# Mutating a nanobody against a nitronate monooxygenase domain protein

The target, a eukaryotic nitronate monooxygenase domain-containing protein: MISMDGFDCGCHPDEEDIGNWVLLAQAAQELQIPFVASGGSATGSQLAAALAMGAEGLNMGTRLMATKEAPIHQGIKEALVKAKGTDTTHVMRTLGNTERVYKNKVVIECRDIEAKQPGEFEAIRRLVSGENYRKSFQETGDAETSVWSCGQSIGLIKDIPSCKDLLESMVAEAEDIIRNRLMSKL

The starting nanobody: QVQLQESGGGLVQPGGSLRLSCAASGLIFGRSFNSWYRQAPGKERELVATTNSGDRGKQYADSVKGRFTISRDNAKNTVSLQMNSLKPEDTAVYYCNLYIFDGFGHNDYWGQGTQVTVSS

The site was largely helical. Target F121 and V128 offered hydrophobic surface beside the charged E122 and R125, with Y133, E99 and several loops nearby. The nanobody engaged it with all three CDRs and the framework residues Y37 and L47.

All structures and binding effects here came from computation, not from laboratory measurement. Residues are numbered sequentially along each chain, without an antibody numbering scheme. Each candidate carried one nanobody mutation and was compared with the parent sequence, the best design up to that point.

## R56→M

R56, in CDR2, only grazed target G96. Replacing it with methionine left predicted affinity about the same. The new side chain found no steady partner, suggesting that this position contributed little, and the mutation was not kept.

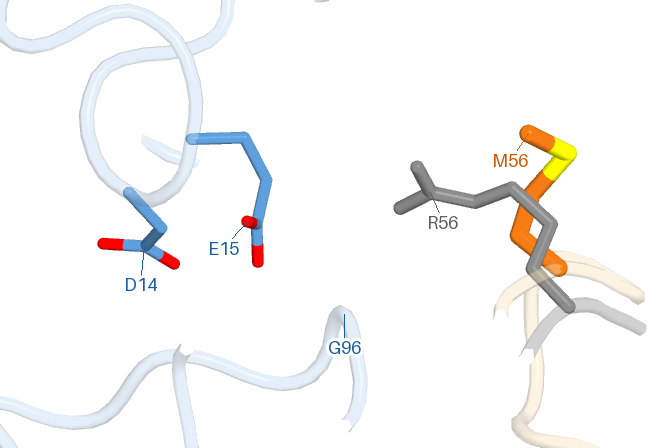
R56→M near target D14, E15 and G96, with the old side chain in gray, the new one in orange and target residues in blue. Here and below, any dashes link polar atoms that lie close in one sampled model; some don't hold up in repeat predictions, and the text doesn't count them.

## Y99→E

In CDR3, Y99 lay against target F121 and V128 and hydrogen-bonded to the V128 backbone. Glutamate here was expected to hurt. The complex could not be modelled with confidence, so there were no new contacts to read. Trading an aromatic ring for a charge probably suited this hydrophobic patch poorly. The tyrosine stayed.

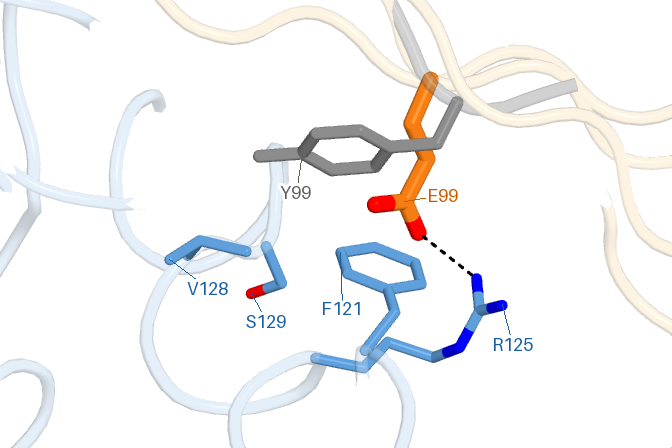
Y99→E with target F121, R125, V128 and S129.

## T50→I

T50, in CDR2, made only glancing contact with target F121. With isoleucine, computed binding hardly moved. The larger side chain did pack against F121, but the nanobody's Q59 lost its hydrogen bond to that residue's backbone. Gains and losses may have cancelled, and the parent sequence stood.

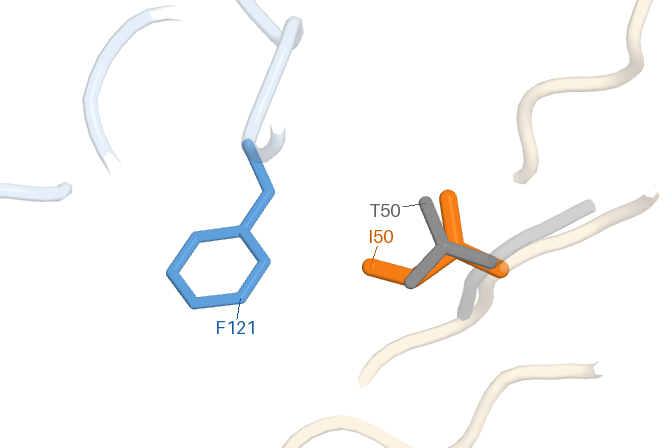
T50→I beside target F121.

## N52→I

The CDR2 residue N52 hydrogen-bonded to the backbone of target L95. An isoleucine substitution was predicted to bind about as tightly. It leaned on L95 instead, apparently an even exchange of a polar contact for a hydrophobic one. It was not carried forward.

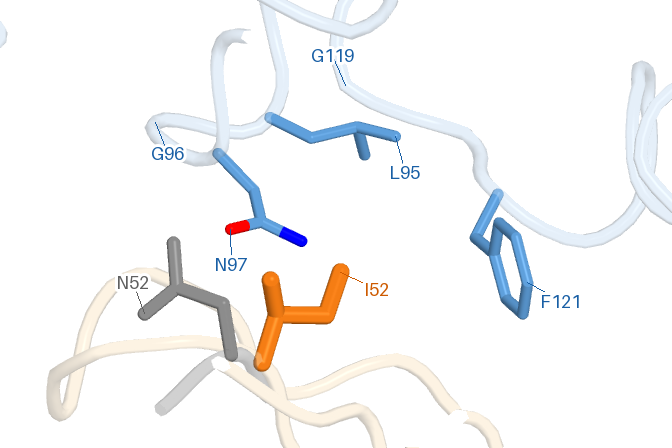
N52→I with target L95, G96, N97, G119 and F121.

## R56→A

This candidate cut R56, with its faint touch on target G96, back to alanine. Predicted affinity was essentially unchanged. Like methionine, alanine made no lasting contact, though a few hydrogen bonds shifted elsewhere. Neither charge nor length seemed to matter here, and R56 remained.

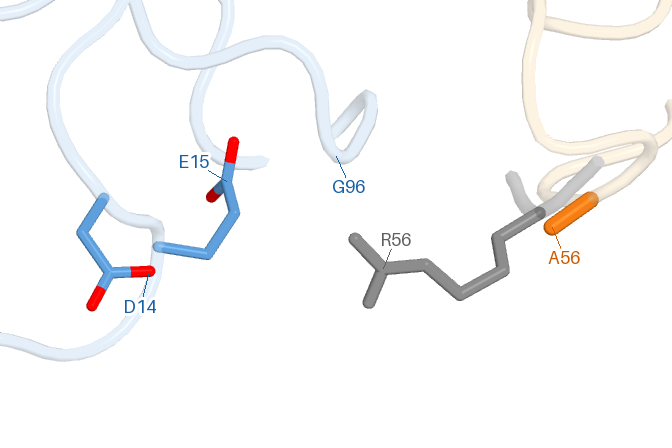
R56→A near target D14, E15 and G96.

## F101→R

F101, in CDR3, rested on target E99 and S149. When it became arginine, computed binding went up.

R101 formed a salt bridge with target E99, hydrogen-bonded to the backbones of V128 and V147, and packed against M92, E99 and V147. A long, positive hydrogen-bond donor probably suited the acid and backbone carbonyls better than a phenyl ring did. This candidate became the parent sequence.

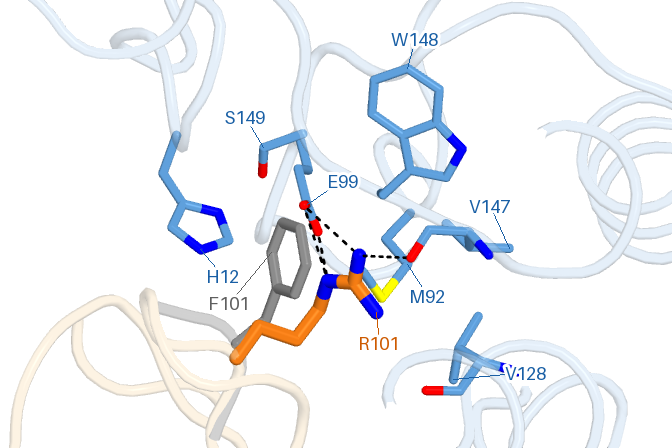
F101→R among target H12, M92, E99, V128, V147 and S149.

## Y99→W

Here Y99, which covered target F121 and V128 and bonded to the V128 backbone, became tryptophan. Predicted affinity increased sharply.

W99 preserved those contacts and also reached target M92. Farther along the loop, F104 gained packing on target F137 and a backbone-to-backbone hydrogen bond with S149, while R101 exchanged some of its contacts for a bond to S149. The larger ring likely filled the hydrophobic patch more completely, which fit the opposite result with glutamate. W99 joined R101 in the parent sequence.

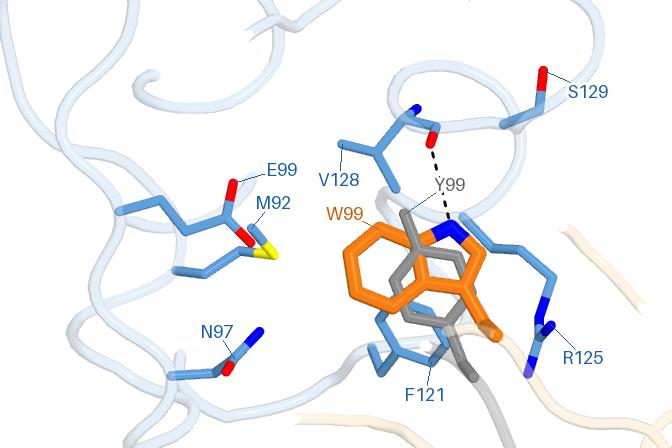
Y99→W with target M92, F121, R125 and V128.

## G103→Y

G103, in CDR3, just brushed target Y133. With tyrosine in its place, the nanobody was predicted to bind more weakly. The ring made no stable contact, and neighbouring F104 lost its packing on target G61 and M65. The added side chain may have disturbed the loop, so the glycine was retained.

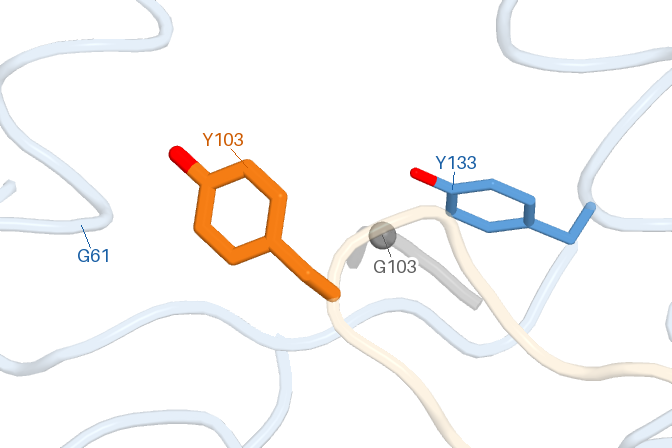
G103→Y near target G61 and Y133.

## G103→T

The same glycine, lightly touching target Y133, was changed to threonine. Computed binding went down steeply. T103 had no consistent partner, and F104 lost both its backbone hydrogen bond to target Y133 and its packing on F137.

Since threonine fared worse than the much larger tyrosine, size alone was an unlikely explanation. The loop may need a backbone conformation that glycine adopts easily and a β-branched residue resists. G103 stayed.

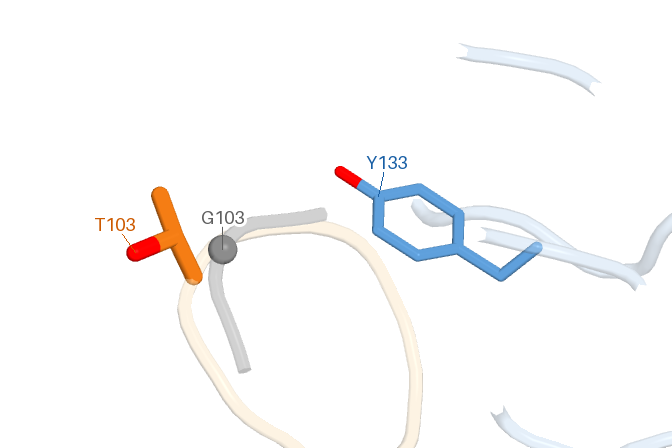
G103→T near target Y133.

## G105→E

Another CDR3 glycine, G105, skimmed target Y133 and V147. Mutating it to glutamate was expected to hurt badly. E105 packed on Y133, but the nanobody's W99 and R101 lost their hydrogen bonds to target V128 and S149, respectively. Making room for a charged side chain may have displaced the loop. The mutation was dropped.

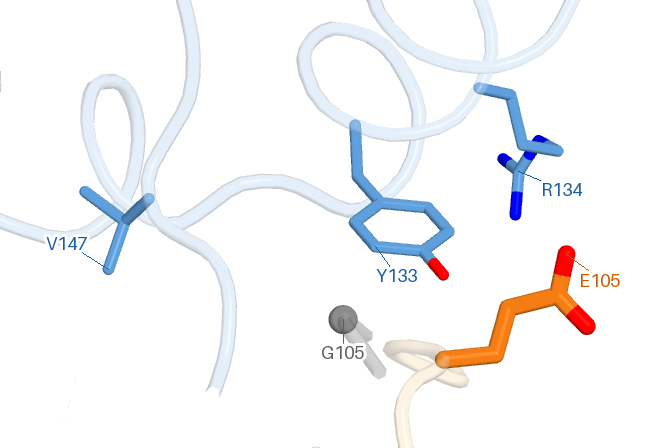
G105→E with target Y133, R134 and V147.

## H106→K

In the parent sequence, CDR3's H106 hydrogen-bonded to target E99. Lysine brought a large decrease in predicted affinity.

Although it could in principle pair with that glutamate, K106 held no steady contact. The nanobody's W99 also lost its bond to the target V128 backbone, and Y37 its packing on target R125. Histidine's shape and hydrogen-bond geometry probably mattered more than a positive charge, and H106 was left in place.

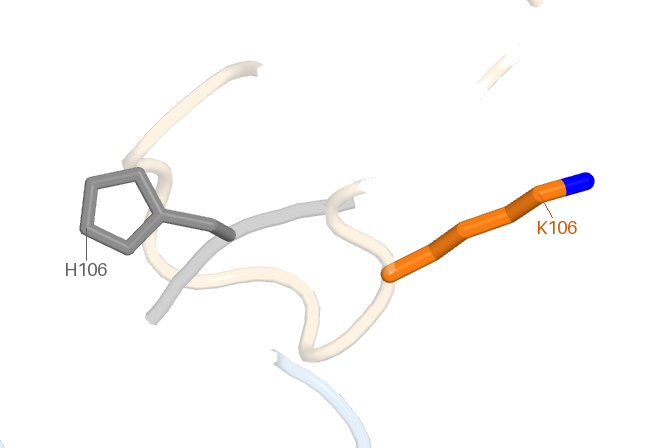
H106→K, with the old binder laid onto the new pose and no target residue close enough to be drawn.

## F104→Y

F104, in CDR3, sat against target G61, M65, Y133 and F137, while its backbone hydrogen-bonded to Y133 and S149. Tyrosine was expected neither to help nor to hurt. It kept all of these contacts except G61, and its hydroxyl added no bond. The ring and backbone apparently did the work, and the parent sequence was unchanged.

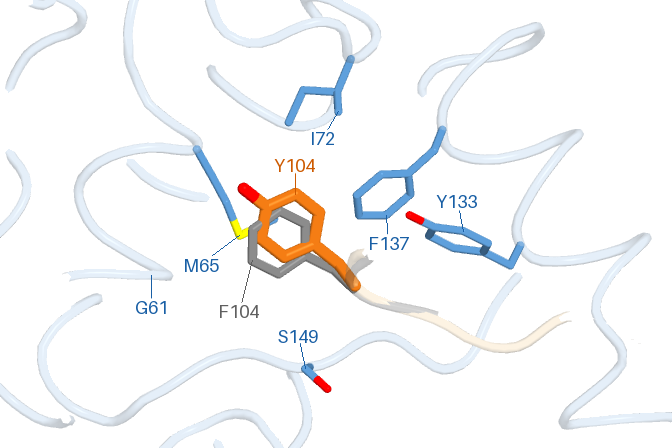
F104→Y among target G61, M65, Y133, F137 and S149.

## H106→A

Alanine removed the ring through which H106 bonded to target E99. This candidate was predicted to bind more weakly. A106 only skirted target V128, S129, G130 and R134, and new packing by R101 on target E99 and V147 evidently did not compensate. As with lysine, losing the histidine's bond was a plausible cause, so H106 stayed.

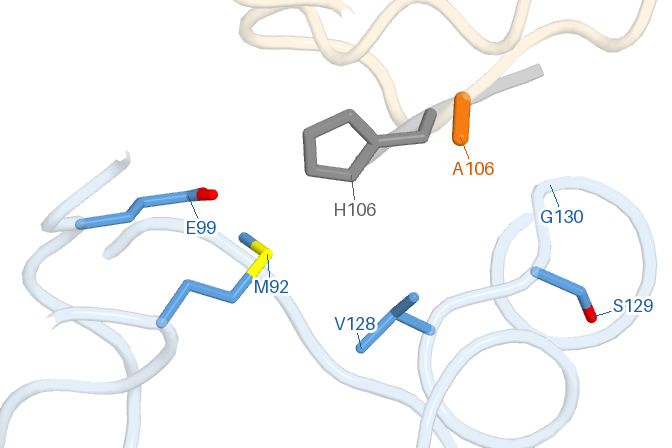
H106→A with target M92, E99, V128, S129 and G130.

## F33→L

In CDR1, F33 packed against target L95, N97 and F121. Shrinking it to leucine increased predicted affinity.

L33 kept target N97 and F121 but let go of L95. Elsewhere, F104 gained packing on target S149 and a few other contacts disappeared. These changes did not clearly explain the improvement, though a smaller side chain might have fit more easily beside the nanobody's bulky W99. L33 entered the parent sequence.

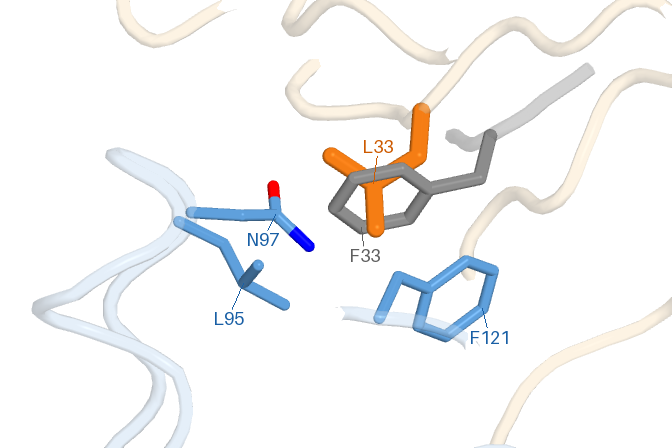
F33→L beside target L95, N97 and F121.

## R101→V

In the model of this parent sequence, R101 lay against target C11 and H12, without its earlier salt bridge. Changing it to valine sent computed binding down.

V101 still touched both residues and added target E99, but the nanobody's F104 lost its backbone bond to target Y133 and its packing on F137. Arginine had now been favored over two hydrophobic residues, perhaps because its length and polarity let the loop settle. R101 was retained.

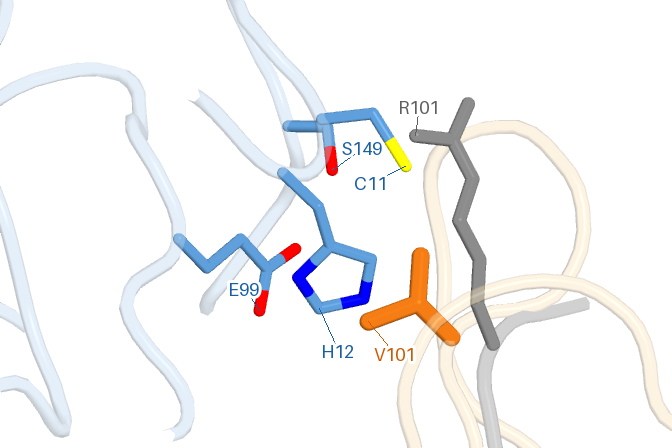
R101→V with target C11, H12, E99 and S149.

## The final design

The best design carried F33→L + Y99→W + F101→R. It was predicted to bind far more tightly than the starting nanobody, and its interface was modelled with confidence.

Its sequence: QVQLQESGGGLVQPGGSLRLSCAASGLIFGRSLNSWYRQAPGKERELVATTNSGDRGKQYADSVKGRFTISRDNAKNTVSLQMNSLKPEDTAVYYCNLWIRDGFGHNDYWGQGTQVTVSS

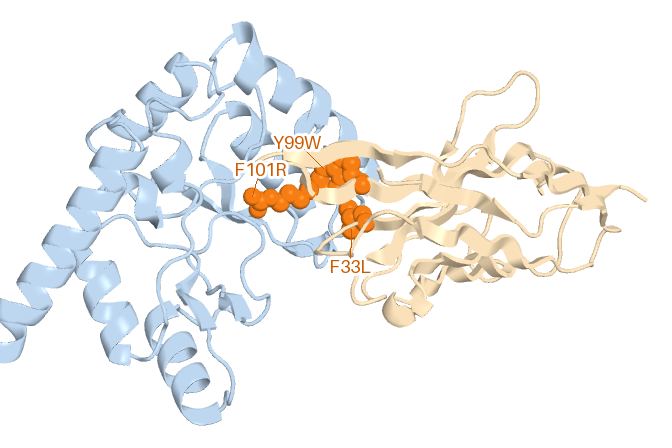
The final complex, with the target in pale blue, the nanobody in pale orange and the side chains that differ from the start as orange spheres.

## What this target wants

The predictions favored two aromatic anchors in CDR3: tryptophan at 99, against target M92, F121 and V128, and phenylalanine or tyrosine at 104, against target M65, Y133 and F137. Around them, the preferred residues were histidine at 106, bonded to target E99, and arginine at 101, although its partners varied between models. In CDR1, leucine at 33 was favored over phenylalanine beside target N97 and F121.

Polar contacts completed the modelled interface, though none of these was tested by mutation. The nanobody's Y37, N97 and D108 engaged target R125, with Y37 also bonding to E122. Its R31 paired with target E15, and N107 with target R134.

Positions 50, 52 and 56 tolerated the substitutions tried, with no predicted gain. The changes to avoid, by these predictions, were glutamate at 99, valine at 101, lysine or alanine at 106, and side chains in place of the glycines at 103 and 105.